Mutating a minibinder against a Fido domain-containing protein

The target was a Fido domain-containing protein from Microbacteriaceae.

Target sequence: MWDAASLEGNPYTLPEVQTLLEGVTVSGHRVYDQNQILALQEAFNYVDTLVGDGTFALTKDVSDEVHRRVAVHEEIESGHFRGEGNVTGGGLVGLGDLGTYQASPPGEHGETLIDEHDRLLRYLYTLPDAREQAITYFCAATRAQFYFDGNKRTSRLMMAGHLMASGFDAISVSARRRLEYNEHLSTLFDTGDATTLMAFIIDCRPEA

Starting minibinder, the first template: RKRTIAEKAVDFLRWQDLDEYVDVFRRYAEALERGDLESSDLSPEEIELGRNILDLFMSFWRHIGGDDDR

Every structure and binding outcome described here came from computation, not measurement.

The first variant combined Q16M, E48Q, I64L and G65P. Binder Gln16 had touched target Leu40 and Arg156, binder Glu48 lay against target Gln34, and binder Ile64 against target Ala170 and Ser172. Predicted affinity fell. Met16 kept only the Arg156 contact and Leu64 sat loosely, although Pro65 reached target Asp169 and Pro206. No single mutation could be blamed.

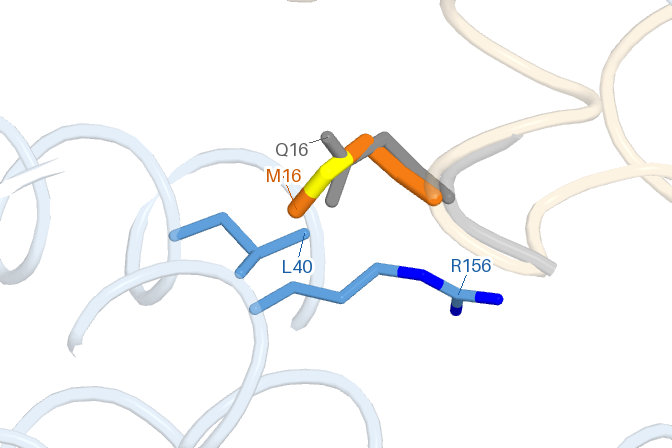
Q16M beside target Leu40 and Arg156, with the old side chain gray, the new one orange and target residues blue. In every panel, a dashed line is a polar contact in that particular model; some don't hold up in repeat predictions, and the text doesn't count them.

The second variant paired K8R, at a site with no lasting target contact, with E48Q. It was a poorer predicted binder. Arg8 found no partner, and Gln48 only grazed target Gln34, so weaker packing there may have contributed.

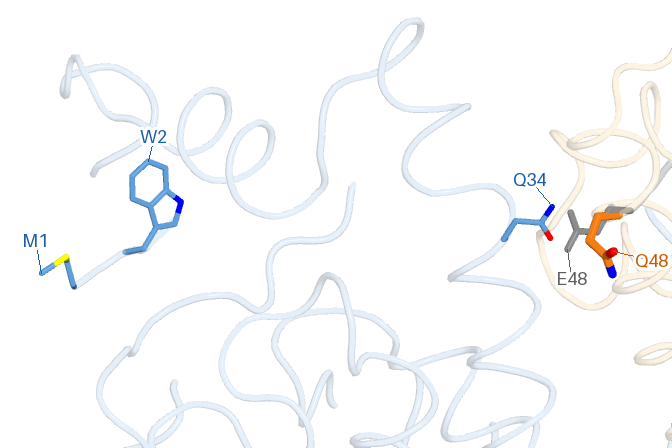
E48Q with target Met1, Trp2 and Gln34.

D11S and Q16F both altered the first helix, where Asp11 lay against target Ser174 and Ala175 and hydrogen-bonded to the latter's backbone. The pair was predicted to be deleterious. Ser11 kept the bond but packed less, while Phe16 spread over target Leu40, Arg153, Arg156 and Leu157. Binder Trp15, Leu56 and Phe60 each gave up a hydrophobic contact despite some gains, suggesting that the ring disturbed its neighbours.

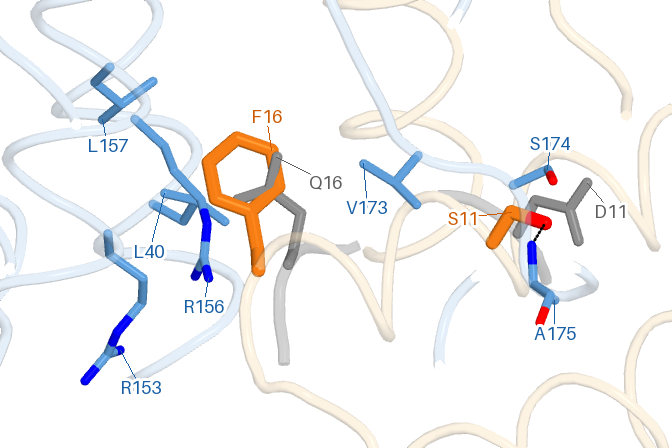
Q16F and D11S with target Leu40, Arg156, Leu157, Ser174 and Ala175.

Among R3K, D17G, R62K and G65P, only D17G replaced a firmly engaged residue: Asp17 formed salt bridges from a binder loop to target Lys152, Arg156 and Arg178. Predicted affinity fell sharply, and the binder could not be placed reliably. Lost charge pairing and a more flexible loop were possible causes.

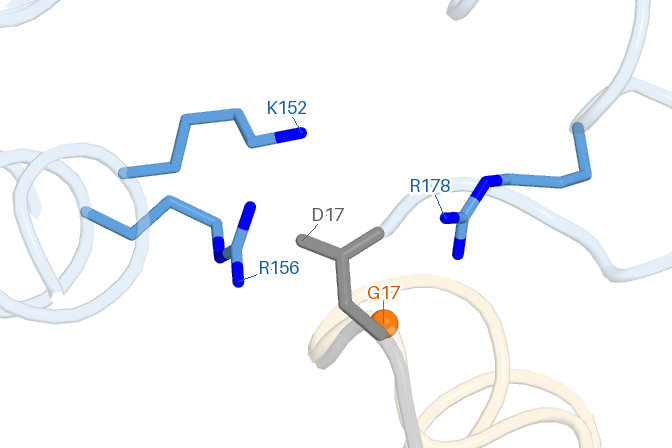
D17G with target Lys152, Arg156 and Arg178.

Another variant carried Q16R, E20L, E48D and D68F. Besides changing the partners of target Leu40 and Gln34, it replaced Glu20, which brushed target Tyr32, and the unengaged Asp68. It was a far poorer predicted binder, with no dependable model of the complex. Arg16 may have been repelled by nearby target Arg153 and Arg156.

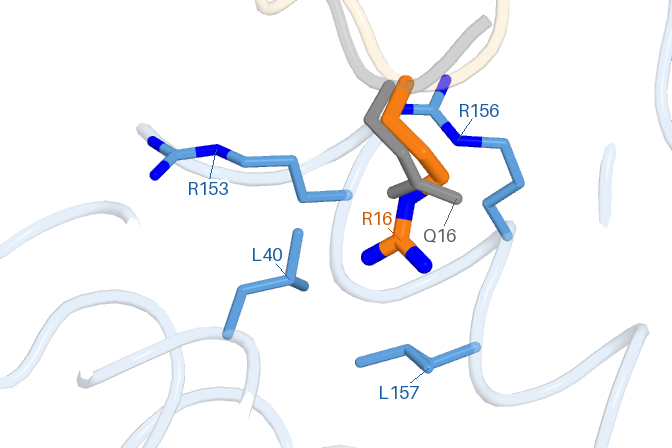
Q16R, overlaid on the template's pose, with target Leu40, Arg153, Arg156 and Leu157.

R14P, D17Y, E46H and I53S came next. Alongside the Asp17 salt bridges, the binder's Arg14 backbone had bonded to target Arg178, while its Glu46 and Ile53 rested on target Tyr32 and Ile37, respectively. The set was predicted to be strongly deleterious and left the binding mode uncertain. Proline could have distorted the first helix, and serine offered little hydrophobic surface.

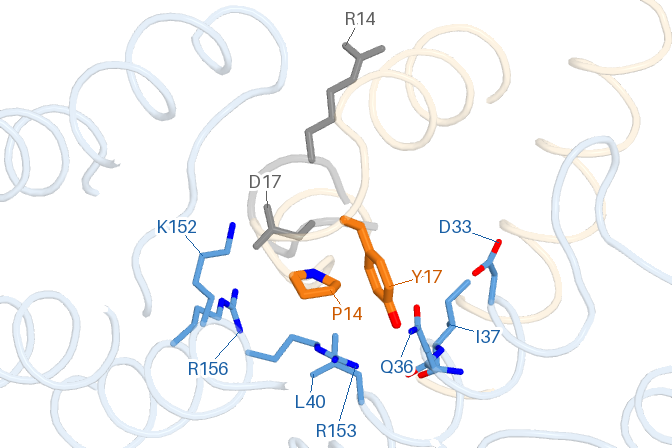
D17Y and R14P with target Gln36, Leu40, Lys152, Arg153 and Arg156.

W15I, D17Y, L56Y and R62K were tried together. Binder Trp15 had nestled among target Arg156, Ile171, Ser172, Val173 and Tyr181, hydrogen-bonding to the Ile171 backbone; binder Leu56 touched target Ile37, Leu40 and Gln41. Predicted affinity fell steeply, and no trustworthy arrangement emerged. Isoleucine lacks both the breadth and the hydrogen-bond donor of an indole ring, which probably contributed.

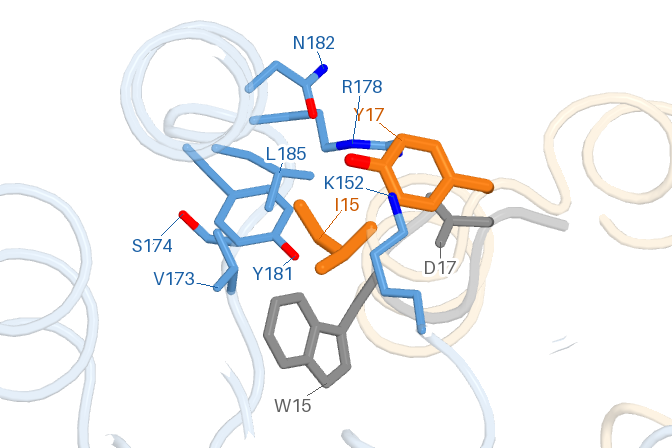
W15I and D17Y, overlaid on the template's pose, with target Lys152, Val173, Arg178 and Tyr181.

R3K, R14I, D17G and E48Q again changed the residues facing target Lys152, Arg156, Arg178 and Gln34. The result was a poorer predicted binder. Ile14 kept the backbone bond to target Arg178 and added packing, but Gly17 made no salt bridges and Gln48 sat loosely. The losses apparently outweighed the gain, and the starting design remained the template.

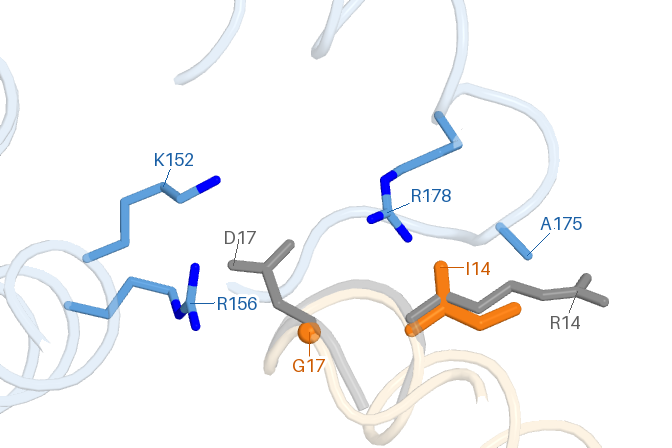
D17G and R14I with target Lys152, Arg156, Ala175 and Arg178.

The next variant joined K2P and F60Y to Q16M and I64L. Binder Lys2 had no stable partner, whereas Phe60 lay against target Phe44 and Leu157. Predicted affinity rose, and all four mutations entered the template. Tyr60 retained target Phe44 and hydrogen-bonded to the target's Ile171 backbone. Leu64 covered target residues 170 to 172, and Met16 met target Leu40, Arg153 and Arg156. The gain came even though binder Asp17 lost its salt bridges. Because Q16M and I64L had also appeared in the first variant, the tyrosine hydroxyl was a plausible contributor, but it was never tested alone.

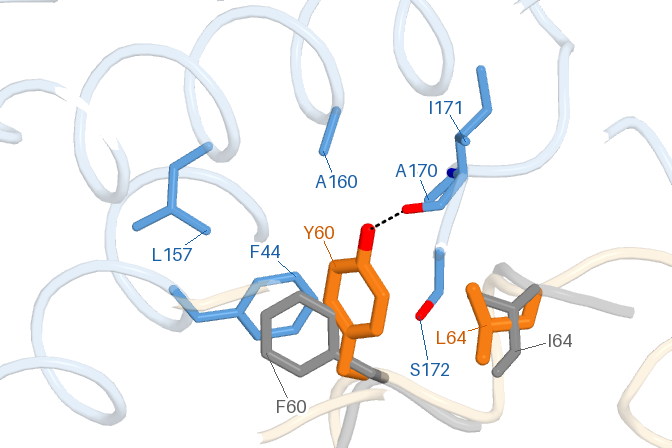
I64L and F60Y with target Phe44, Leu157, Ala170, Ile171 and Ser172.

R14Y and R62K were made in this template, where Arg14 only skimmed target Ala175 and Arg178, and binder Arg62 was unengaged. They were predicted to be beneficial, and both were kept. Tyr14 packed against both target residues while Lys62 stayed free, making the ring the likelier cause. An aromatic face can lie along an arginine without charge repulsion.

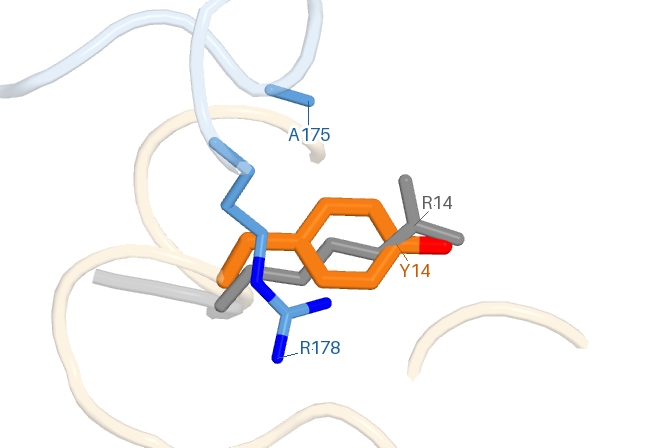
R14Y with target Ala175 and Arg178.

Y14A, M16D, D55T and H63R revisited two recent changes and altered the third helix. There, Asp55 grazed target Gln41, while His63 touched target Phe44 and Met164 and hydrogen-bonded to target Asp48 and the Ala170 backbone. A large fall in predicted affinity followed. Asp16 and Arg63 formed salt bridges to target Arg156 and Asp48, respectively, but position 14 lost its packing, and binder residues 15, 60 and 63 lost their bonds to the target backbone. The new charge pairs seemingly could not replace that close fit.

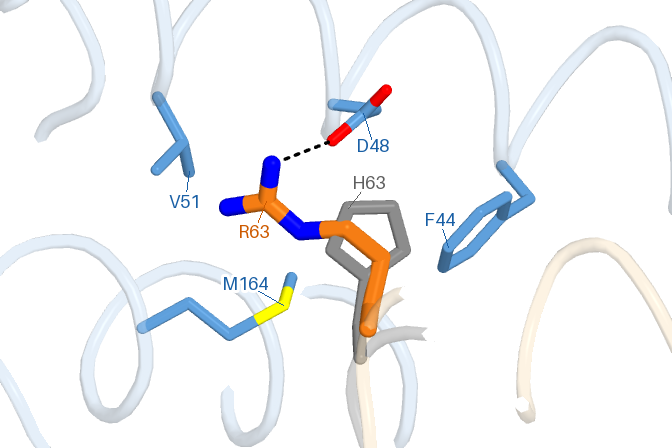
H63R, with the template overlaid on the new pose, beside target Phe44, Asp48, Val51 and Met164.

K8R, E48S, W61A and D68P followed. In the template, Lys8 bonded to the target's Ala208 backbone and Glu48 leaned on target Gln34; binder Trp61 and Asp68 made no persistent contact. This variant was a better predicted binder and became the template. Ser48 hydrogen-bonded to target Gln34, and binder Arg70 reached target Pro206, while the other new residues stayed unengaged. The serine bond or a repositioned tail might explain the gain.

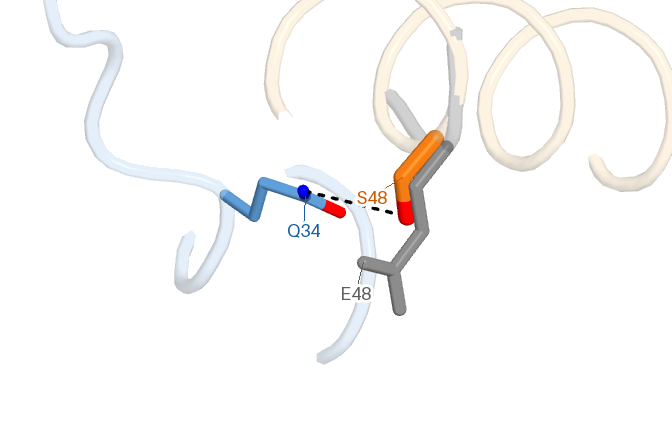
E48S with target Gln34.

D17E and S48Y lengthened Asp17, by then only loosely touching target Lys152 and Arg156, and replaced the serine bonded to target Gln34. The pair was predicted to be neutral and was not adopted. Glu17 restored salt bridges to both basic residues, whereas Tyr48 traded the hydrogen bond for packing and the tail left target Pro206. The effects may have cancelled, or each may have been small.

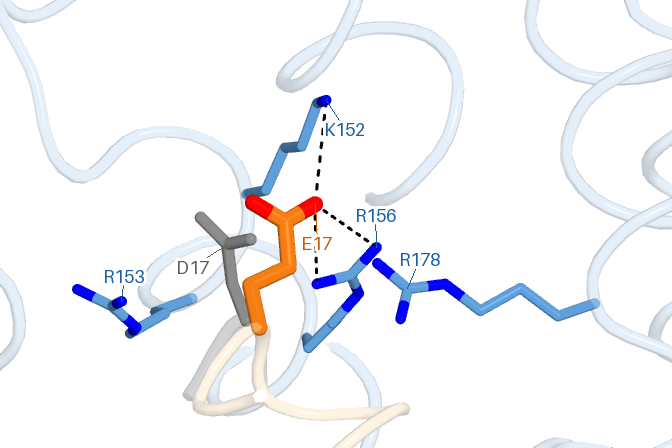
D17E with target Lys152, Arg153, Arg156 and Arg178.

Y21K, S43N, L56Q and G65N formed another variant. Binder Tyr21 had lain across target Tyr32, Gln36 and Ile37; Ser43 touched target His29, Leu56 met target Leu40 and Gln41, and Gly65 was peripheral. Predicted affinity fell greatly. Lys21 preserved hydrogen bonds to target Asp33 and Gln36 but left Tyr32, Asn43 disengaged, and Gln56 lost target Leu40. Reduced nonpolar packing was a likely reason.

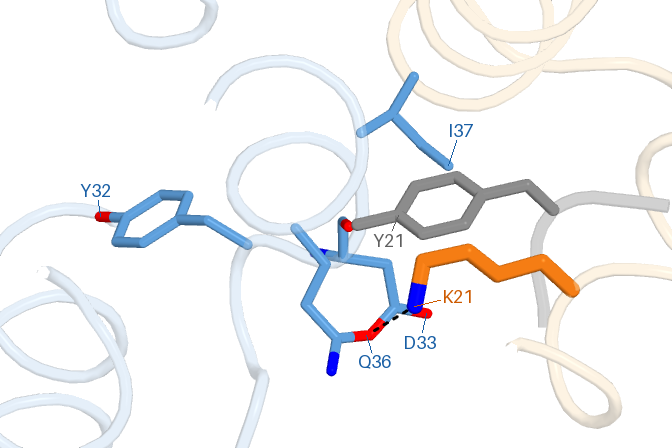
Y21K with target Tyr32, Asp33, Gln36 and Ile37.

D19E, Y21S, D55R and D67R changed the same tyrosine, two aspartates at the interface edge, and Asp19, which formed a salt bridge with target Arg178. The combination was predicted to be deleterious. The binder shifted, Glu19 lost the bridge, and Ser21 scarcely reached target Asp33. Binder Val24 and Leu49 also left target Tyr32, suggesting that the ring at position 21 had helped organize this patch.

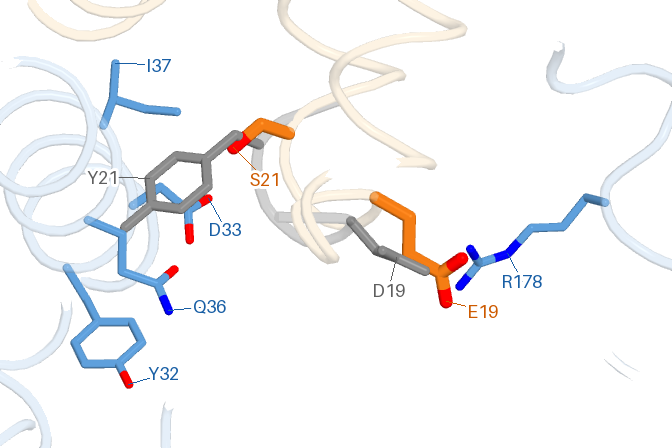
Y21S and D19E with target Tyr32, Asp33, Gln36, Ile37 and Arg178.

The best design carried K2P, K8R, R14Y, Q16M, E48S, F60Y, W61A, R62K, I64L and D68P, and was a far better predicted binder than the start.

Final sequence: RPRTIAERAVDFLYWMDLDEYVDVFRRYAEALERGDLESSDLSPEEISLGRNILDLFMSYAKHLGGDPDR

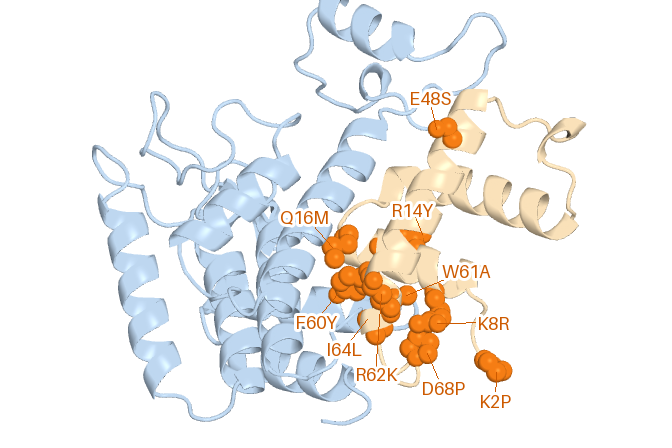
The final complex, with the target pale blue, the binder pale orange and mutated side chains as orange spheres.

Because mutations came in groups, preferences at single positions remained inferences. The predictions favored a binder that both packed against and hydrogen-bonded to target residues 170 to 175, using Asp11, Trp15, Tyr60 and His63, with Leu64 alongside. They also favored an aromatic residue at binder position 14 against target Arg178, a flexible nonpolar one at 16, a small polar one at 48 facing target Gln34, and retention of Asp19. Binder Tyr21, Leu49, Ile53 and Leu56 supplied aromatic and aliphatic cover for target Tyr32, Ile37 and Leu40.

The predictions disfavored variants with charge or a bulky ring at binder position 16, glycine or tyrosine at 17, or smaller or more polar replacements for Trp15, Tyr21 and Leu56. Added salt bridges brought no predicted gain in variants that also gave up packing and hydrogen bonds.